# Antibody Fv variants against an importin N-terminal domain

The target is an importin N-terminal domain-containing protein from flowering plants (Mesangiospermae), possibly one domain of a longer chain. Its site spans several helices and adjoining loops.

Target sequence: MASVSKSSGGADTMMWQPQEDGVREICSLLQKQISPNSPLIWCRQQLQHFSQLPDFNNYLAYIIARAQGISVEIRQAAGLLLKNNLKSAYRLTSHSFQQYIKSEMLHSLGASNRHIRSTVGGVISVVVQQGGIVGWPELLQALVQCMDSNDLNHMEGAMDISITIT

Starting Fv: VH: QITLKESGPTLVKPTQTLTLTCTFSGFPLNILEVAVSWIRQPPGKALEWLASISSQDIKDNNPSLKSRLTVTKDTSKNQVVLTMTNMDPVDTATYYCARVLMTLAAGRYFDVWGQGTLVTVSS VL: DIQMTQSPSSLSTSVGDRVTITCRASQGIYKYVAWYQQKPGKAPKLLIYAASNLQSGVASRFSGSGSGTDFTFTISSLQPEDVATYFCQQAFPYPLTFGQGTKLEIK

Computed backbone of the complex, before any changes:
Amino acid sequence: MASVSKSSGGADTMMWQPQEDGVREICSLLQKQISPNSPLIWCRQQLQHFSQLPDFNNYLAYIIARAQGISVEIRQAAGLLLKNNLKSAYRLTSHSFQQYIKSEMLHSLGASNRHIRSTVGGVISVVVQQGGIVGWPELLQALVQCMDSNDLNHMEGAMDISITIT
Amino acid sequence: QITLKESGPTLVKPTQTLTLTCTFSGFPLNILEVAVSWIRQPPGKALEWLASISSQDIKDNNPSLKSRLTVTKDTSKNQVVLTMTNMDPVDTATYYCARVLMTLAAGRYFDVWGQGTLVTVSS
Amino acid sequence: DIQMTQSPSSLSTSVGDRVTITCRASQGIYKYVAWYQQKPGKAPKLLIYAASNLQSGVASRFSGSGSGTDFTFTISSLQPEDVATYFCQQAFPYPLTFGQGTKLEIK
Repeated sequence: MASVSKSSGGADTMMWQPQEDGVREICSLLQKQISPNSPLIWCRQQLQHFSQLPDFNNYLAYIIARAQGISVEIRQAAGLLLKNNLKSAYRLTSHSFQQYIKSEMLHSLGASNRHIRSTVGGVISVVVQQGGIVGWPELLQALVQCMDSNDLNHMEGAMDISITIT
Repeated sequence: QITLKESGPTLVKPTQTLTLTCTFSGFPLNILEVAVSWIRQPPGKALEWLASISSQDIKDNNPSLKSRLTVTKDTSKNQVVLTMTNMDPVDTATYYCARVLMTLAAGRYFDVWGQGTLVTVSS
Repeated sequence: DIQMTQSPSSLSTSVGDRVTITCRASQGIYKYVAWYQQKPGKAPKLLIYAASNLQSGVASRFSGSGSGTDFTFTISSLQPEDVATYFCQQAFPYPLTFGQGTKLEIK
């Protein structure tokens, strides 16, 4: 039985957590991928190498969900890649990693930036398509709370997701 | 508890095809987090990674041996099979199967190994 | 392909001594190194992953450090049961590669 005590700083101790170096490497590659002066072949090869690792999608979920220190362009790029990857990988993803991805997407439902909010909605739609709405009761609770909110970002996010999954 | 066990012939003749089976228990091979690898060790020499297979049936073969190696799996039997063609006395080695753990922080490493099976290639 | 060069190839020392084994990668591999112990006639046993993380159930006298191209494996106080061959492994891009090993003996 694995120890979880070292991972207790701010998240559930049984859940996967990102390492700072991994976040930095992926963000650097995503930044280079969207930069006009970067070698596209090299960046694509490095992202392909990382994409073969099973927690890569968890890192992508972390990156889109966090606002501090990560540009909107990088966060959106991570989310779009995550959306595309989950179309084939979600059902092969362990329950623990699925729960992490779901948690980060719920955290980001009402993101203030419209592009982030829309991209998060897209990821949520893929997760629902792959795992079913019944398998994600927390989503329904979150959508209801956002619809009862005075926050336009949360209301718009919830409405977009509700329309897409119905 | 996690176990892996190699089975197959212990003696083959040059030019013959070797088929080894890894039977494992205690973990699934239908999720992305794990794979099974074959690694060999000639007597008194370094370990050499041969091939890996994951839940997506992606084969990753050592390019120095790629035309000789086939790795397949049967998840209903918890088995991974290595086939290696055109055996030569230099292929005499202990052959291991091992569980691969894979994370972005740590890469690919082998946390549980089978006991190994010595395969001798001689006339 | 990334070559892993271990040093020394063999080492003979006394119980209680500090043991240091090094591994150099032919190109930068960040922290993608694992270390294994192999006793005669036995399968390798994982000791260290990600250059410095101790595998569950492994004694605390074993440690690892390094990043980039230069990696170090240390036994802080050698015990009689530590007589074995030790290997480093490059852990990220295929093909996965191993160092040639360091045979550790007690005087």

All structures and changes in binding described here come from computation, not measurement. Numbering runs sequentially along each chain; binder residues are labelled VH or VL, and unlabelled residues are the target's. Each candidate is built on the running best and compared with it, and its mutations carry forward only where stated.

## CDR-H3 and the CDR-L1 edge

The first candidate is VH p.Leu104Val. The leucine lies against Gly22, Ile26, Phe50, Leu53, Phe56 and Tyr59, and its backbone hydrogen-bonds to Asp55. Predicted affinity turns out much higher, making this the running best. Valine keeps the backbone bond and most contacts, releasing Gly22 and Ile26 while packing against Asp55. These differences do not readily explain so large a gain.

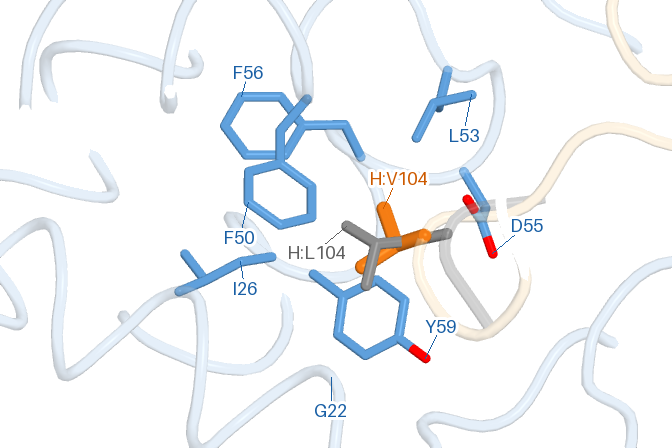
VH p.Leu104Val, with the old side chain gray, the new one orange and target residues, including Phe50, Phe56 and Tyr59, blue. Dashes in these pictures mark polar contacts in a single prediction; the text follows the consensus of the predictions, so the two can differ.

VH p.Met102Leu/VL p.Tyr30His replaces a methionine on Pro54 and a tyrosine now resting on Glu25. The modelled interface is much worse than that of the running best. The pose shifts, although leucine still meets Pro54 and histidine hydrogen-bonds to Glu25. Neither mutation can be singled out.

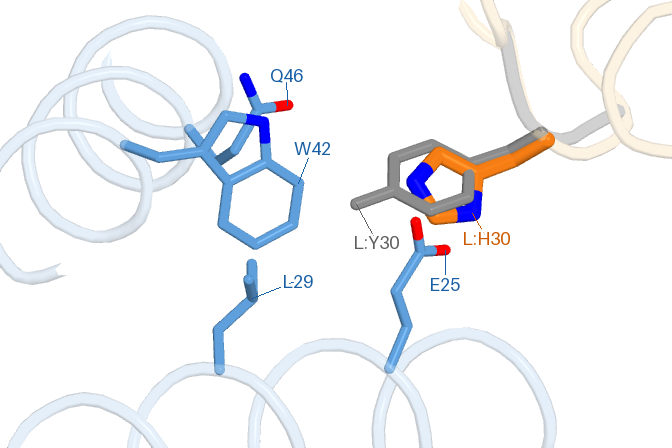
VL p.Tyr30His beside Glu25, Leu29, Trp42 and Gln46.

VH p.Val104Phe enlarges the residue seated among Phe50, Leu53, Asp55, Phe56 and Tyr59. For this mutation, computed binding is about steady. Phenylalanine keeps the backbone bond and reaches Gly22 and Ile26, but stops packing against Leu53 and Asp55. The pocket appears to accept small and large hydrophobes, so size alone cannot explain leucine's poorer showing.

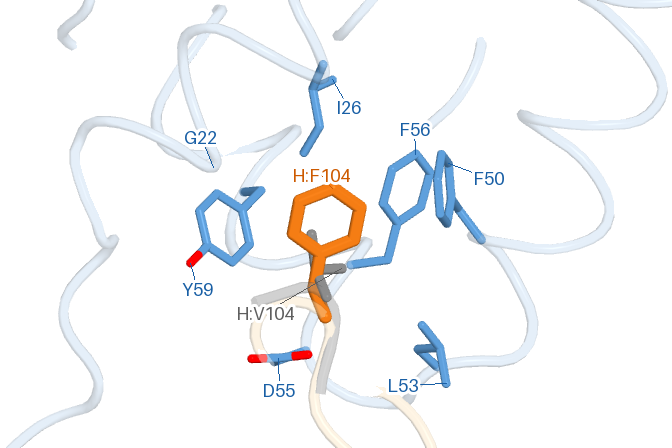
VH p.Val104Phe among Gly22, Ile26, Phe50, Phe56 and Tyr59.

## Polar contacts around the pocket

VH p.Gln56Asn/VL p.Tyr30Leu shortens side chains that touch Leu92 and Glu25, respectively. Placed in the running best, the pair leaves predicted binding about where it was. In a shifted pose, asparagine hydrogen-bonds to the Leu92 backbone, while leucine only grazes Glu25 and Phe50. Both positions may have some latitude.

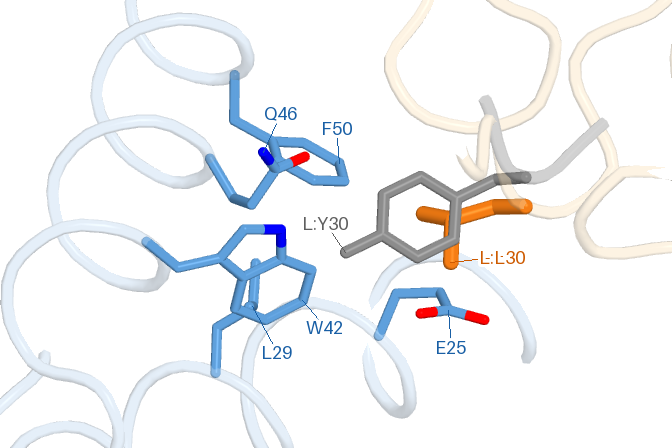
VL p.Tyr30Leu near Glu25, Trp42 and Phe50.

VH p.Arg108Pro/VL p.Lys31Ser removes an arginine that hydrogen-bonds to Gln52 and leans on Leu53, plus a lysine salt-bridged to Asp21. Binding afterwards is predicted to be far weaker. No reliable pose emerges. Losing the charge pair could be responsible, as could proline's restriction of the loop backbone.

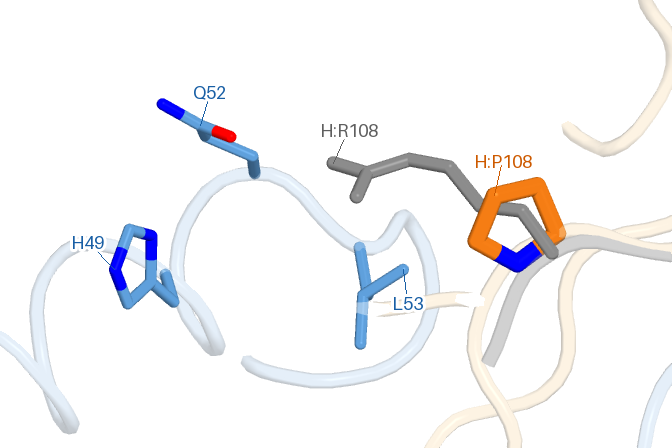
VH p.Arg108Pro laid onto the earlier pose, beside His49, Gln52 and Leu53.

In VH p.Glu33Phe/VL p.Tyr30Lys, the outgoing glutamate contacts Pro54 and Phe97 and hydrogen-bonds to Ser94, while the tyrosine touches Glu25. Should both mutations be made, recognition is expected to deteriorate sharply. Phenylalanine retains the packing without the hydrogen bond, and lysine forms a salt bridge with Glu25. The lost bond or added bulk may matter, though the lysine could also be costly.

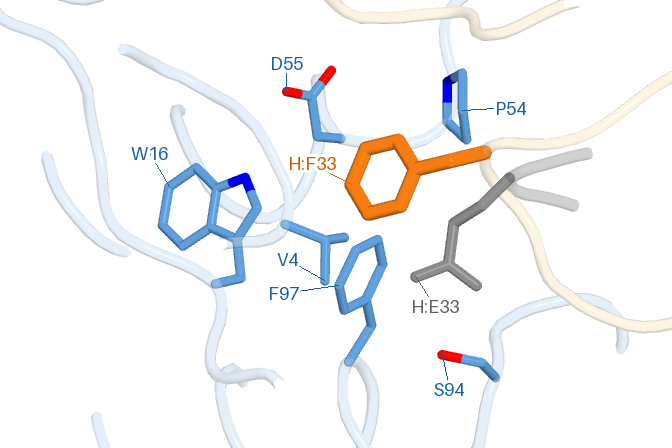
VH p.Glu33Phe with Pro54, Asp55, Ser94 and Phe97.

## The CDR-H3 flanks and the VL face

VH p.Ala106Arg/p.Tyr109Met alters two residues with no persistent target contact. Computed affinity turns out higher, and both mutations enter the running best. Neither new side chain holds a contact either, but the pose moves: VH Leu32 gains Pro54, VH Thr103 gains Asp55, and VL Tyr30 hydrogen-bonds to the Asp21 backbone, while VL Phe92 leaves Leu53. The benefit seems indirect, perhaps arising from loop positioning.

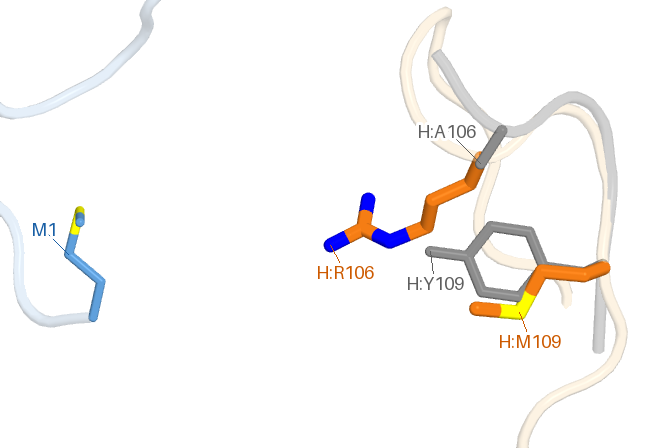
VH p.Ala106Arg/p.Tyr109Met with the target's Met1.

VL p.Tyr30Leu, now alone, replaces the tyrosine that bonds to the Asp21 backbone and touches Glu25 and Phe50. The modelled interface is roughly equal to that of the running best. Leucine nestles against Glu25, Trp42 and Phe50; elsewhere, VH Leu32 gains Phe97 and VL Tyr32 loses Leu53. New packing may offset the missing hydrogen bond.

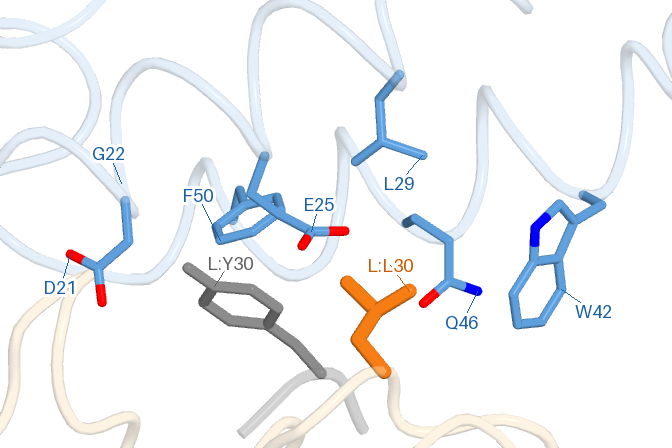
VL p.Tyr30Leu among Asp21, Glu25, Trp42 and Phe50.

VH p.Thr103Met/p.Ala105Thr changes the neighbours of VH Val104, which rest on Asp55 and Gln19, respectively. For this pair, predicted binding is lower. Both contacts survive and methionine adds Phe97, but the pose shifts: VH Val104 loses Phe50, and VL Tyr30 loses its Asp21 bond and Glu25 contact. Larger neighbours plausibly disturb how the valine sits.

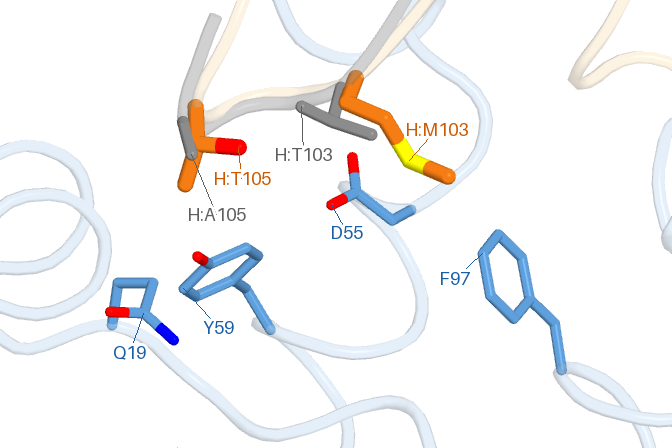
VH p.Thr103Met/p.Ala105Thr beside Gln19, Asp55, Tyr59 and Phe97.

VH p.Arg108Leu/VL p.Phe92Leu replaces an arginine that bonds to the Gln52 backbone and touches Leu53, and a phenylalanine against His49 and Phe50. In the running best, these mutations leave computed binding essentially unmoved. VH Leu108 keeps the Leu53 contact, VL Leu92 meets His49, Gln52 and Leu53, and VL Tyr32 loses Leu53. The arginine's hydrogen bond appears dispensable in this combination.

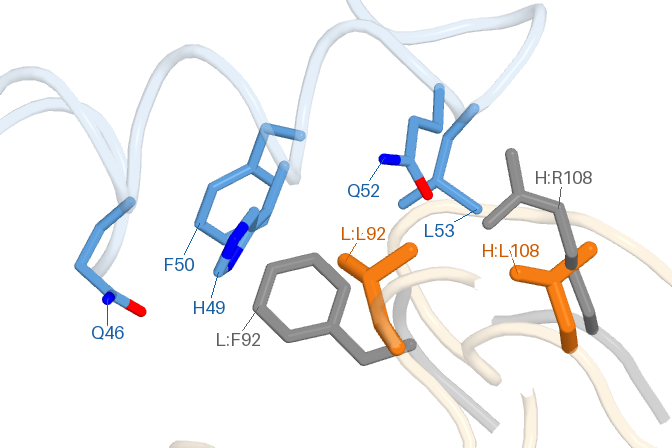
VH p.Arg108Leu/VL p.Phe92Leu around His49, Phe50, Gln52 and Leu53.

## CDR-H1 and the surface around Leu53

VH p.Leu32Pro/p.Met109Tyr swaps a leucine touching Pro54, Leu92, Thr93 and Ser94, and restores tyrosine where methionine has no lasting contact. Predicted binding afterwards is stronger, and this candidate becomes the running best. Proline sits on Ser94 and Phe97, while the tyrosine makes no steady contact.

As the pose shifts, VH Arg106 forms a salt bridge with Asp21, VH Val104 reaches Ile26, and VH Gln56 meets Ser94. VH Thr103 loosens from Asp55, and VL Tyr30 gives up Asp21 and Glu25. Proline may stiffen CDR-H1 in a useful shape, but its effect is not isolated.

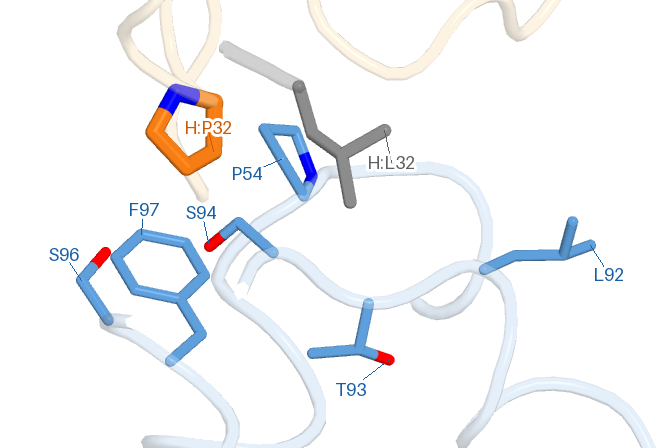
VH p.Leu32Pro near Pro54, Leu92, Ser94 and Phe97.

VH p.Gly107Leu adds a side chain where glycine just brushes Leu53. Should it be made, recognition is predicted to deteriorate greatly. The complex cannot be placed with confidence. There may be no room for leucine, or the loop may need backbone angles that glycine adopts more easily.

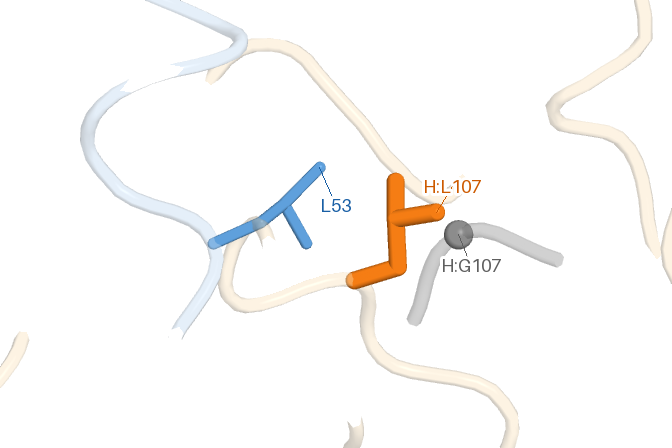
VH p.Gly107Leu superimposed on the earlier pose, next to Leu53.

VH p.Arg108Lys exchanges the arginine contacting Leu53 and the Gln52 backbone for another cation. Modelled affinity turns out about unchanged. Lysine touches both residues and hydrogen-bonds to Gln52, so it probably fills the same role. VH Ile58 also gains Leu92, and VL Tyr94 meets Gln52 through packing and a backbone hydrogen bond.

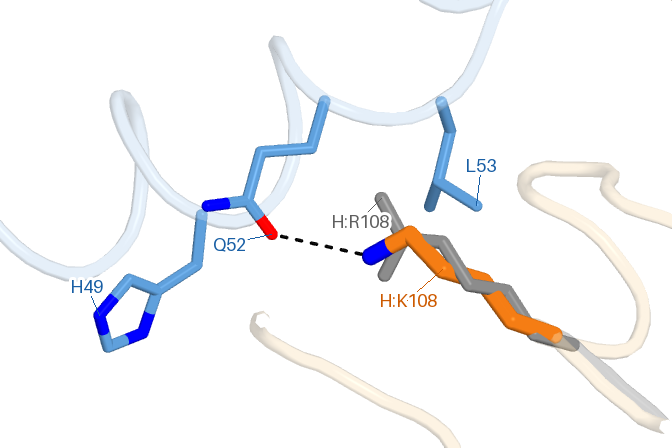
VH p.Arg108Lys beside His49, Gln52 and Leu53.

## The Phe50 patch and the pocket rim

VH p.Pro32Met/VL p.Tyr32Arg replaces the proline on Ser94 and Phe97 and a tyrosine on Phe50. The predicted interface is far worse than that of the running best. With no dependable pose, the cause is uncertain: CDR-H1 may lose rigidity, or a charged group may suit Phe50 less well than an aromatic ring.

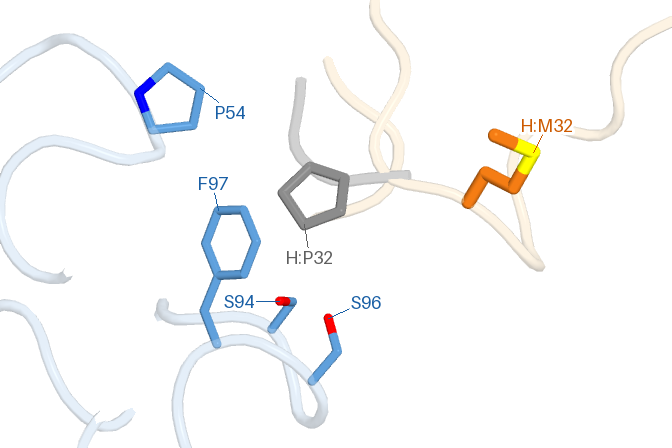
VH p.Pro32Met laid onto the earlier pose, near Pro54, Ser94 and Phe97.

VL p.Tyr30Leu/p.Pro93Ile changes a tyrosine that hydrogen-bonds to Gln46 and lies against it and Phe50, plus a proline on His49. Introduced into the running best, the pair leaves expected binding much as it was. Leucine retains Phe50 and isoleucine retains His49, suggesting that nonpolar contact suffices here.

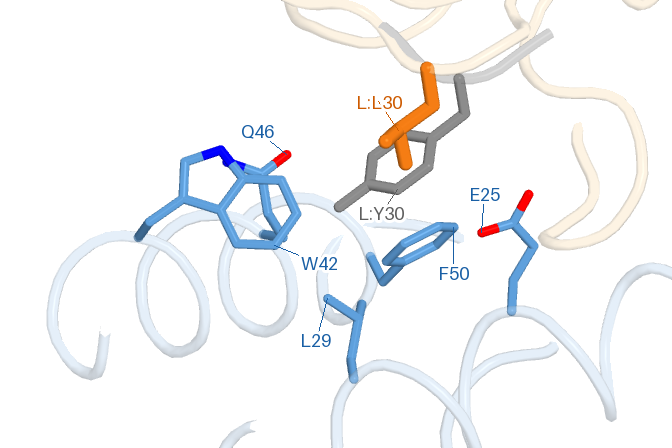
VL p.Tyr30Leu facing Trp42, Gln46 and Phe50.

VH p.Thr103Ile/p.Ala105Lys replaces a threonine skimming Leu53 and Asp55 and an alanine against Gln19. Placed in the running best, it shifts computed binding very unfavorably. No trustworthy pose results. Crowding around VH Val104 would fit both this loss and the earlier one at these positions.

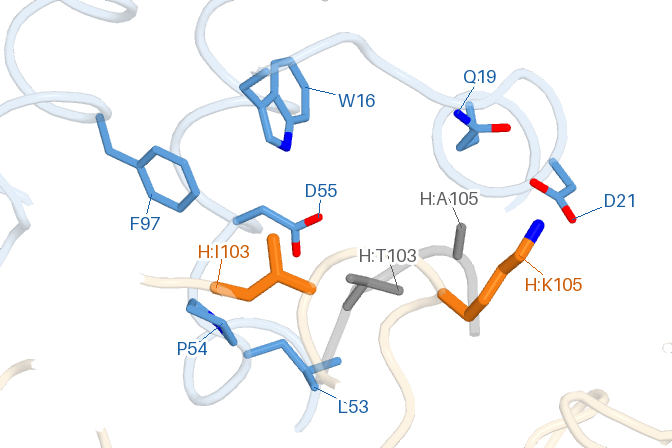
VH p.Thr103Ile/p.Ala105Lys overlaid on the earlier pose, with Gln19, Asp21, Leu53 and Asp55.

## The whole interface

The overall best carries VH p.Leu32Pro/p.Leu104Val/p.Ala106Arg, with VL unchanged. It is predicted to bind far better than the start, through a confidently modelled interface.

Final Fv: VH: QITLKESGPTLVKPTQTLTLTCTFSGFPLNIPEVAVSWIRQPPGKALEWLASISSQDIKDNNPSLKSRLTVTKDTSKNQVVLTMTNMDPVDTATYYCARVLMTVARGRYFDVWGQGTLVTVSS VL: DIQMTQSPSSLSTSVGDRVTITCRASQGIYKYVAWYQQKPGKAPKLLIYAASNLQSGVASRFSGSGSGTDFTFTISSLQPEDVATYFCQQAFPYPLTFGQGTKLEIK

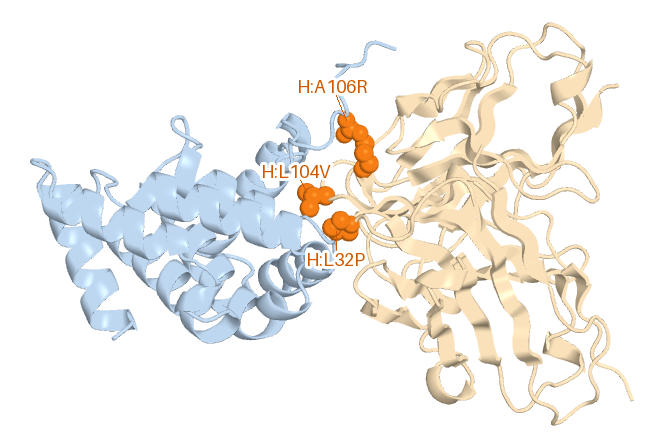
The final complex, with the target pale blue, the binder pale orange and side chains that differ from the start as orange spheres.

The predictions favor valine or phenylalanine at VH 104, set against Phe50, Phe56 and Tyr59 with a backbone hydrogen bond to Asp55. Around this anchor they favor compact residues: VH Thr103, VH Ala105 and VH Gly107. The best model also pairs the positive VH Arg106 and VL Lys31 with Asp21, lays VH Pro32 on Ser94 and Phe97, and covers Pro54 with VH Met102 and Phe50 with the aromatic VL Tyr32.

There is more freedom at VH 108, where arginine, lysine and leucine all reach Leu53, and at VL 30, 92 and 93, which accept the aliphatic replacements tried.

The predictions disfavor leucine at VH 104 or 107 and enlarging both neighbours of the anchor. Other warnings rest on paired mutations, so individual blame is uncertain: VH Leu102 with VL His30, VH Phe33 with VL Lys30, VH Pro108 with VL Ser31, and VH Met32 with VL Arg32. An added salt bridge or hydrogen bond at the edge is no guarantee of better predicted binding.